# Antibody variants against an EF-hand domain-containing protein

The target is an EF-hand domain-containing protein from Streptomycetaceae, possibly one domain of it: MTGEAERLLARVVQTCHGYPSQWDAWTVGGLYLFLHYRHGEGTVEHHPGPDIDTWTADSWNEGRSKLLARWDDGTSDGAISLSDFLGAAGLELAPGASIT

The starting antibody Fv, numbered sequentially along each chain, is: VH: EVQLVQSGAEVKKPGSSVKVSCKASGYNITTYIMHWVRQAPGQGLEWIGEILSGFDYTNYNQKFKDRATLTVDKSTSTAYMELSSLRSEDTAVYYCAREFHDRESGNGLDIWGQGTLVTVSS VL: DIQMTQSPSSVSASVGDRVTITCKASQGISNYLAWYQQKPGKSPKLLIYAASSLQSGVPSRFSDSGSGTDFTLTISSLQPEDFATYFCQQASGTTSTFGGGTKVEIK

Predicted complex (target, then binder):
């Protein structure tokens, strides 16, 4: 089933434990995803990698990310659980996924 | 073994459209970004756009945005590039290419199709 | 869009020569640069990605240096099979752009 493989995460690393909710994630195919939630807005973006370029002024100010998903849940919430984020984004954890 | 096999050469008239196919084998086409690149005779490489069909994501070179359409048929593992309103300057070899991701060090176009010559002439 | 300026456009060289090819990006691209070799009538072939990583099967005479905006591909001792056109590509995100190419010809 092609849909399941394409949105399966093999690895998820929480990178902000307060506000906003934020994770680095990788699909089973190795595609890096930046997961971000703030003010009721969730986004899934692909960047070249999670290294210093993910957060450089050039990356963000120049719009160098590929926006793969965006939603707004109508709240002003600054945090969301990983489970709720993945459900809203249409992402799933692969069997045996690494979560830290 | 990963392969991209493209459809055969085409001769088109100005104003018509062409749809080039690119069949992927040896990997899941929906989990890698697929690029389309063309090369006019004696010229360099020109990026047309990219598709990540697992996320319904497309992105186009602004030059081609109004004329190019990238799609993927997941059931046949085939990507398509359609270019409309053809002009003589669209005469080129059109390539599909898979983007490889090295989690530690970045990316590149590691697998290319053999190319499809599209000739646009009156 | 990030413009990639590649130079020279061509170079005449002999077997055994050291050849250098440069690419300059109009904006910083960190190390997200790739190099490709293309022989006449063939598809491009990935040589180097991430501005330093040799693709599997690529001879060690190919190397790259640089980061940010200025990058150099070096062929340390040119072999007969290295006569080809070389392209750089920025891979830093929003769009992809190629340098204009450098044709390496037999002298």
């Amino acid at each position: 089933m092609t849909g399941e493989a394409e949105r399966l995460l093999a690895r998820v690393v929480q990178t902000c434990h307060g506000y906003p909710s934020q994770w680095d994630a990788w699909t089973v195919g190795g595609l890096y995803l930046f997961l971000h939630y703030r003010h009721g807005e969730g986004t899934v973006e692909h960047h070249p990698g999670p290294d210093i370029d993910t957060w450089t002024a050039d990356s963000w100010n120049e719009g160098r990310s590929k926006l793969l998903a965006r939603w707004d849940d109508g709240t002003s919430d600054g945090a969301i659980s990983l489970s709720d984020f993945l459900g809203a984004a249409g992402l799933e954890l692969a069997p045996g996924a690494s979560i830290t | 073994e990963v392969q991209l096999v493209q459809s055969g050469a085409e001769v088109k008239k100005p104003g018509s459209s062409v749809k080039v196919s690119c069949k992927a084998s040896g990997y899941n086409i929906t989990t890698y970004i697929m690029h389309w690149v063309r090369q006019a005779p004696g010229q360099g490489l020109e990026w047309i756009g990219e598709i990540l069909s697992g996320f319904d994501y497309t992105n186009y070179n602004q030059k081609f945005k109004d004329r190019a359409t990238l799609t993927v048929d997941k059931s046949t593992s085939t990507a398509y590039m359609e270019l409309s309103s053809l002009r003589s300057e669209d005469t080129a070899v059109y390539y599909c290419a898979r983007e490889f991701h090295d989690r530690e060090s970045g990316n590149g176009l590691d697998i290319w199709g053999q190319g499809t010559l599209v000739t646009v002439s009156s | 869009d990030i413009q990639m300026t590649q130079s020279p456009s061509s170079v005449s060289a002999s077997v055994g020569d050291r050849v250098t090819i440069t690419c300059k990006a109009s904006q910083g691209i960190s190390n997200y640069l790739a190099w490709y070799q293309q022989k006449p009538g063939k598809s491009p072939k990935l040589l180097i990605y991430a501005a330093s990583s040799l693709q599997s099967g690529v001879p060690s005479r190919f190397s790259d240096s640089g980061s940010g905006t200025d990058f150099t591909l070096t062929i340390s001792s040119l072999q007969p099979e290295d006569f080809a056109t070389y392209f750089c590509q920025q891979a830093s995100g929003t769009t992809s752009t190629f340098g204009g190419g450098t044709k390496v010809e037999i002298k």

All structures and binding outcomes here are computed predictions, not experimental measurements.

## 1. Heavy His101→Tyr and Arg103→Glu

Together, heavy His101→Tyr and Arg103→Glu strengthen predicted binding, making this candidate the incumbent. In CDR-H3, Tyr101 keeps histidine's contact with target Leu31 and trades target His46 for Gly30. Heavy Glu103 lies against target Trp26, as arginine did. The reversed charge may suit this surface, but neither mutation is tested alone.

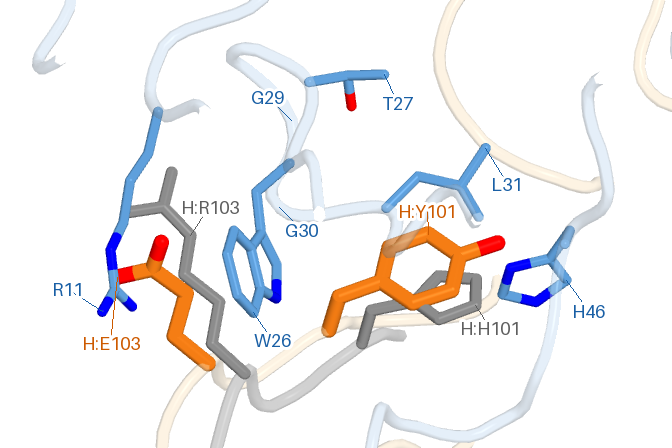
Heavy His101→Tyr and Arg103→Glu, old side chains gray and new orange, with target Arg11, Trp26, Leu31 and His46 in blue. These views use one predicted model apiece and draw its polar contacts as dashes; a bond that most other predictions lack is treated as absent in the text.

## 2. Heavy Ile33→Glu and Tyr101→Ile

Predicted binding is weaker with heavy Ile33→Glu and Tyr101→Ile. In CDR-H1, Glu33 forms a salt bridge to target Lys66, which isoleucine only grazed, while heavy Ile101 retains target Leu31 but loses Gly30. Removing the ring or partly burying a carboxylate may cost more than the bridge returns.

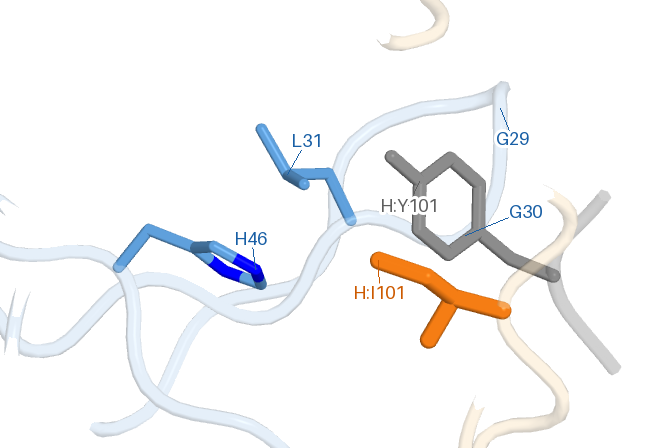
Heavy Tyr101→Ile beside target Gly30, Leu31 and His46.

## 3. Heavy Thr31→Leu

Heavy Thr31→Leu gives stronger predicted binding and is carried forward. Threonine at this CDR-H1 position touched only target Glu6, whereas leucine also reaches the target loop at Val28 and Gly29. The larger aliphatic side chain probably buries more nonpolar surface, outweighing some packing lost by heavy Glu50 and Lys74.

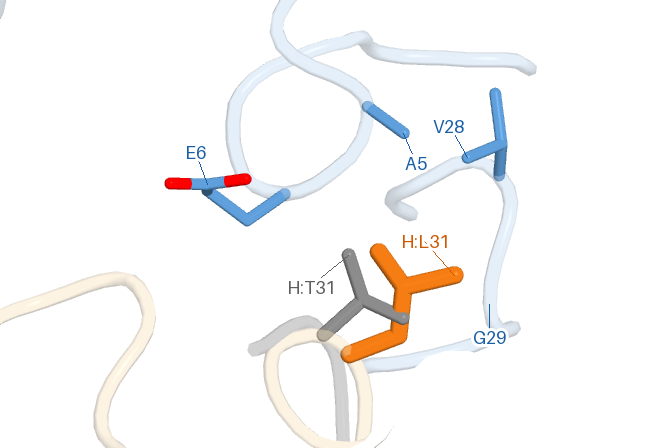
Heavy Thr31→Leu with target Glu6, Val28 and Gly29.

## 4. Heavy Thr30→Arg and Gly54→His

Combining heavy Thr30→Arg with Gly54→His weakens predicted binding. Heavy Arg30 gives up threonine's hydrogen bond and packing with target Glu6. In CDR-H2, His54 reaches target Leu8 and the Gly90 backbone but loses glycine's backbone hydrogen bond to target Arg7. The antibody shifts, and heavy Leu31 leaves its former partners, suggesting that the added bulk fits poorly.

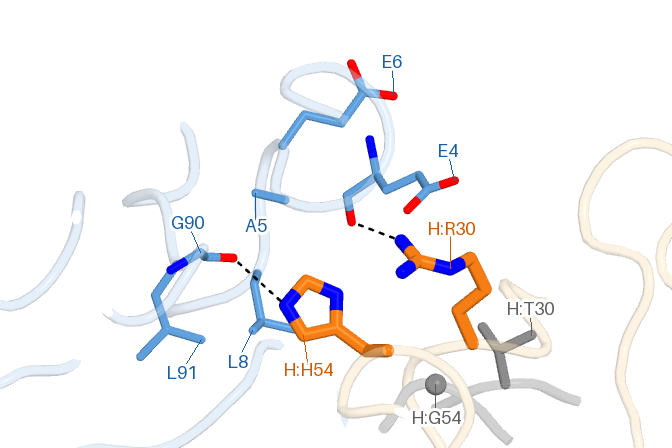
Heavy Thr30→Arg and Gly54→His near target Ala5, Glu6, Leu8 and Gly90.

## 5. Light Ser92→Tyr

Light Ser92→Tyr leaves predicted binding essentially unchanged, so the incumbent stays. Serine in CDR-L3 only brushed target Pro48 and Arg64, while tyrosine rests against Arg64. This extra loop contact apparently adds little.

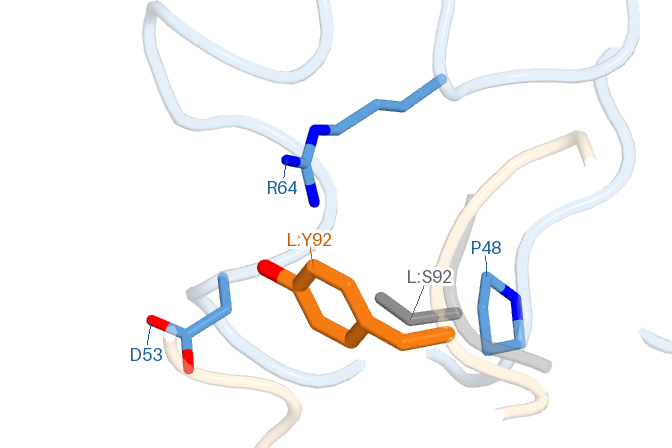
Light Ser92→Tyr with target Pro48, Asp53 and Arg64.

## 6. Heavy Gly54→Arg

On its own, heavy Gly54→Arg makes predicted binding weaker. A hydrogen bond to the target Gly90 backbone replaces the one to target Arg7. Heavy Phe55 also loses target Arg7, and heavy Leu31 loses target Val28 and Gly29. The resemblance to candidate 4 suggests that glycine, having no side chain, lets this loop sit close and keeps neighboring contacts aligned.

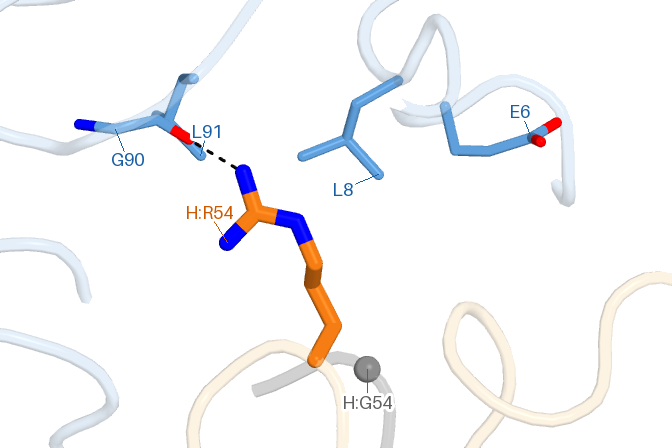
Heavy Gly54→Arg beside target Leu8, Gly90 and Leu91.

## 7. Light Gly93→Arg

With light Gly93→Arg, predicted binding is about the same, and the mutation is not kept. Glycine in CDR-L3 scarcely met target Gly63 and Lys66. Arginine lies against target Arg64, where repulsion between positive charges may cancel the added packing.

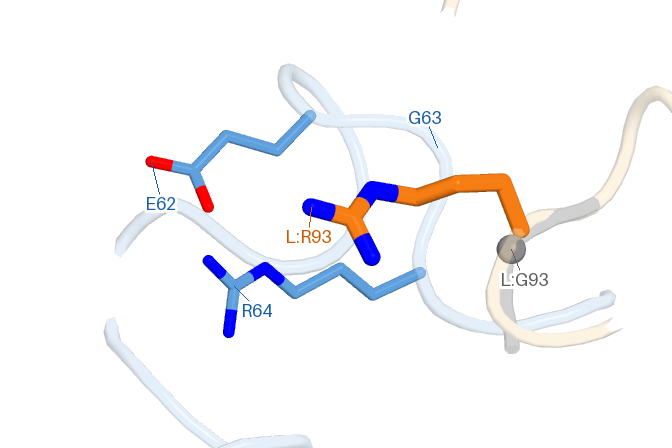
Light Gly93→Arg near target Glu62, Gly63 and Arg64.

## 8. Heavy Tyr101→His and light Ser92→Tyr

Predicted binding is stronger with heavy Tyr101→His and light Ser92→Tyr, and both enter the incumbent. The restored histidine keeps target Leu31 but drops tyrosine's contacts with target Gly30 and His46, including a hydrogen bond to the latter in the outgoing incumbent. Light Tyr92 now meets target Ile52, and heavy Ile33 gains target Leu31. Since light Tyr92 alone makes no difference, histidine appears to matter, either by itself or by letting these nonpolar contacts form.

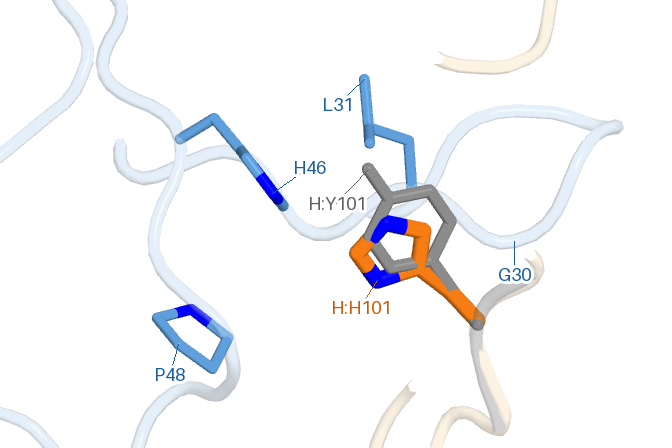
Heavy Tyr101→His with target Gly30, Leu31 and His46.

## 9. Heavy Leu52→Lys

Heavy Leu52→Lys greatly weakens predicted binding. This CDR-H2 leucine spans target Leu31 and Leu68, both hydrophobic strand residues. The candidate cannot be placed reliably, so its contacts are unknown, but burying a charge there would probably be costly.

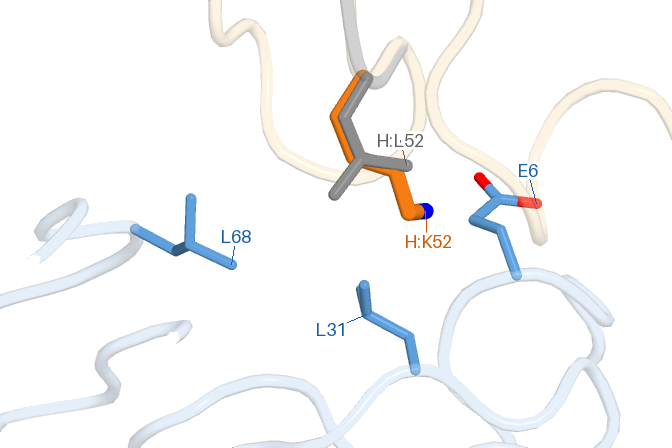
Heavy Leu52→Lys with target Glu6, Leu31 and Leu68.

## 10. Heavy Glu50→Arg and Phe55→Pro

Predicted binding is far weaker after heavy Glu50→Arg and Phe55→Pro, and no dependable bound structure emerges. In the incumbent's CDR-H2, Glu50 pairs with target Lys66, and Phe55 covers target Arg7, Leu68 and Leu91. Arginine would face a like charge, while proline would remove the aromatic surface and constrain the loop. Either could explain the loss.

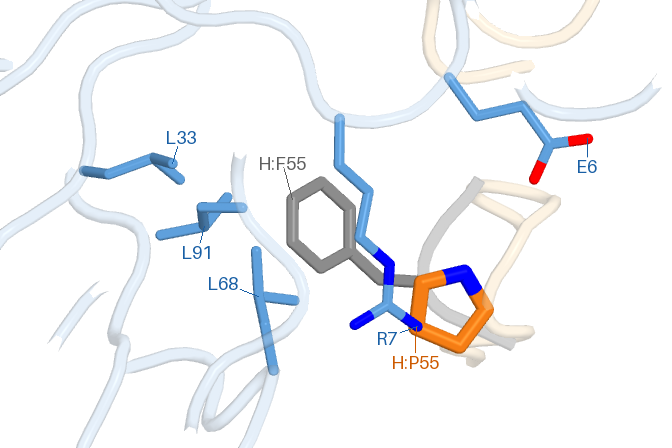
Heavy Phe55→Pro, overlaid on the incumbent's pose, near target Arg7, Leu68 and Leu91.

## 11. Heavy Leu52→Asn

Heavy Leu52→Asn yields much weaker predicted binding, with the antibody's position uncertain. Asparagine is neutral and near leucine in size, but its polar amide is a poor match for target Leu31 and Leu68. Taken with lysine, this points to a need for hydrophobicity, beyond simply avoiding charge.

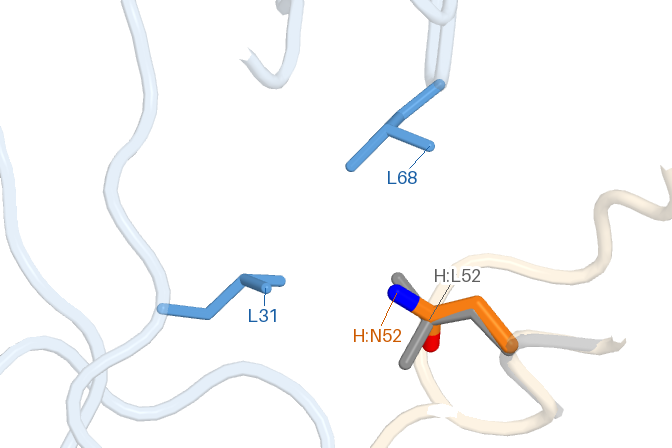
Heavy Leu52→Asn, superposed on the incumbent's pose, with target Leu31 and Leu68.

## 12. Heavy Gly54→Arg and Phe55→Gln

Pairing heavy Gly54→Arg with Phe55→Gln sharply weakens predicted binding and leaves no trustworthy pose. Both original residues engage target Arg7. The arginine is already unfavorable alone, and glutamine plausibly adds to the loss by offering an amide to target Leu68 and Leu91 in place of a ring.

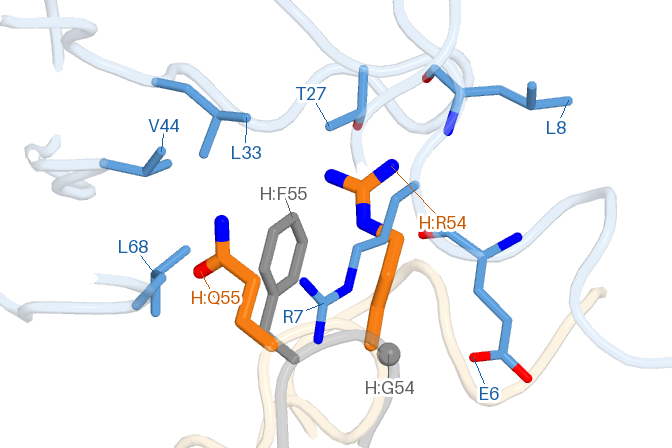
Heavy Gly54→Arg and Phe55→Gln, overlaid on the incumbent's pose, near target Arg7, Leu8 and Leu68.

## 13. Heavy Gly54→Arg and His101→Ala

With heavy Gly54→Arg and His101→Ala, predicted binding is far weaker. Heavy Arg54 again exchanges target Arg7 for the Gly90 backbone. Alanine hardly reaches target Leu31, where histidine packed, and heavy Leu52 loses that residue too. The drop exceeds that of candidate 6, hinting that the ring matters, although the incumbents differ.

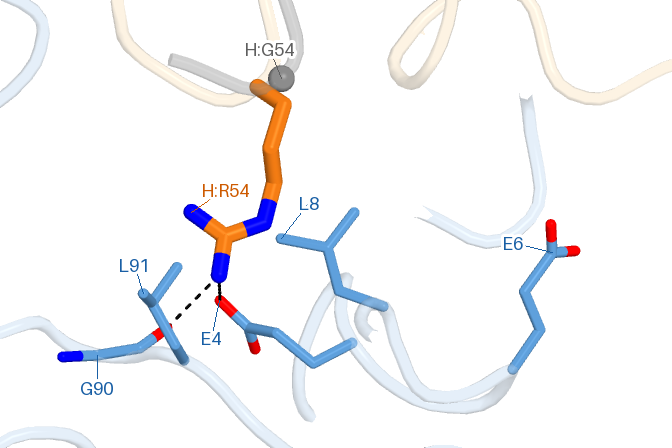
Heavy Gly54→Arg with target Glu6, Leu8 and Gly90.

## 14. Heavy Ile33→His and Phe55→Met

Heavy Ile33→His and Phe55→Met make predicted binding much weaker, and the new contacts cannot be assigned. Histidine would bring polarity to isoleucine's contact with target Leu31, while flexible methionine may replace phenylalanine poorly against target Leu68 and Leu91. Their separate effects are unresolved.

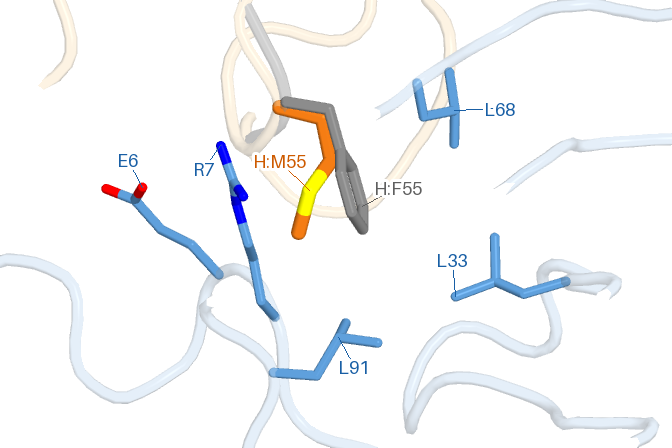
Heavy Phe55→Met, superposed on the incumbent's pose, beside target Arg7, Leu68 and Leu91.

## 15. Heavy Ile33→Phe and Tyr57→Phe

Predicted binding holds roughly level with heavy Ile33→Phe and Tyr57→Phe, and neither is retained. Heavy Phe33 keeps target Leu31 and adds His46 and Lys66. In CDR-H2, Phe57 keeps target Lys66 and Leu68 and adds Leu67, while light Tyr32 loses target Ile52. Both rings seem tolerated, but broader contact brings no evident gain.

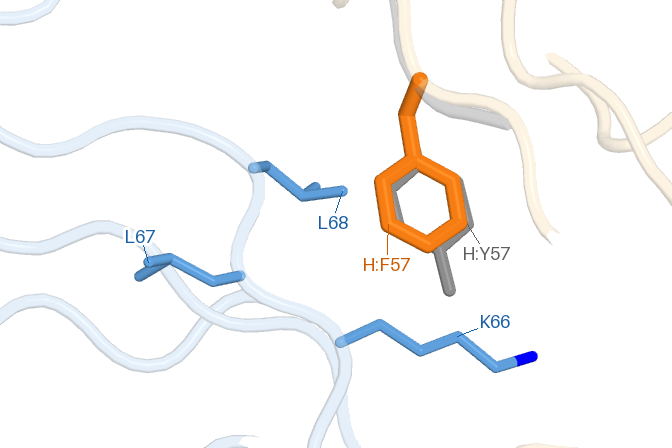
Heavy Tyr57→Phe with target Lys66, Leu67 and Leu68.

## 16. Heavy Glu50→Asn and His101→Asn

Heavy Glu50→Asn and His101→Asn leave predicted binding far weaker, without a reliable placement. Neutral asparagine cannot reproduce glutamate's salt bridge to target Lys66, and it offers target Leu31 less surface than histidine does. Both losses may contribute.

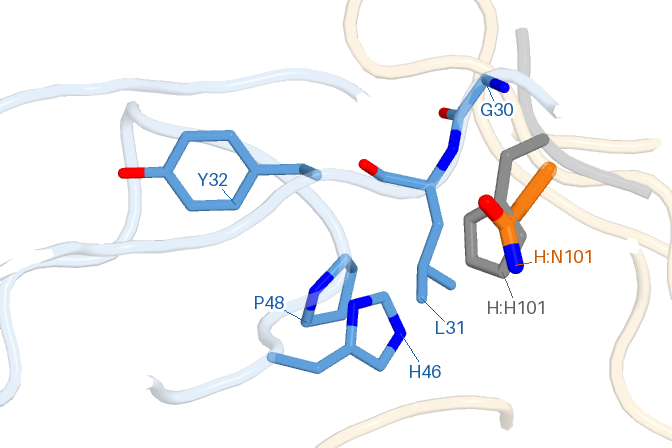
Heavy His101→Asn, overlaid on the incumbent's pose, near target Gly30, Leu31 and His46.

## What the target favors

Candidate 8 is the best overall, with far stronger predicted binding than the start. It carries heavy Thr31→Leu, heavy Arg103→Glu and light Ser92→Tyr: VH: EVQLVQSGAEVKKPGSSVKVSCKASGYNITLYIMHWVRQAPGQGLEWIGEILSGFDYTNYNQKFKDRATLTVDKSTSTAYMELSSLRSEDTAVYYCAREFHDEESGNGLDIWGQGTLVTVSS VL: DIQMTQSPSSVSASVGDRVTITCKASQGISNYLAWYQQKPGKSPKLLIYAASSLQSGVPSRFSDSGSGTDFTLTISSLQPEDFATYFCQQAYGTTSTFGGGTKVEIK

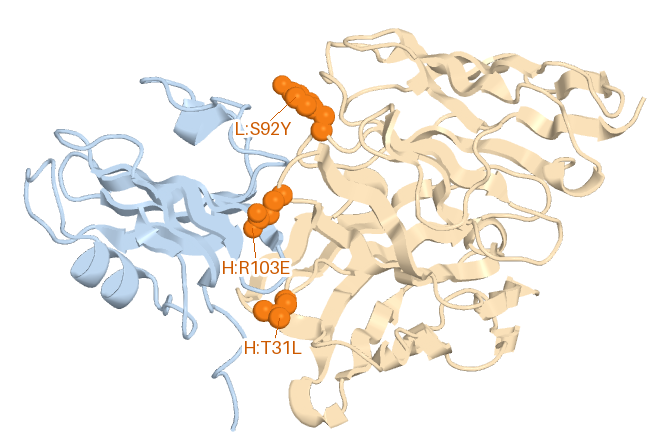
The final complex, target pale blue and binder pale orange, with side chains that differ from the start as orange spheres.

The predictions favor a hydrophobic center, with heavy Leu52 and Phe55 covering target Leu31, Leu68 and Leu91. The case for heavy Leu52 is the more direct, since Phe55 only ever changes alongside another residue. Around them, the heavy chain does best with glycine at 54, an acid at 50 facing target Lys66, a nonpolar residue at 33, an aromatic ring at 57 and histidine at 101.

At the margins, heavy Leu31 improves predicted binding on its own, reaching target Val28 and Gly29. In the final model, heavy Glu103 forms a salt bridge with target Arg11 and light Tyr92 covers target Ile52, although neither shows a benefit in isolation.

The predictions disfavor polar or charged residues at heavy 52, bulky ones at heavy 54, and combinations that remove the acid at heavy 50 or the rings at heavy 55 and 101. Extra contact with target Arg64 offers little.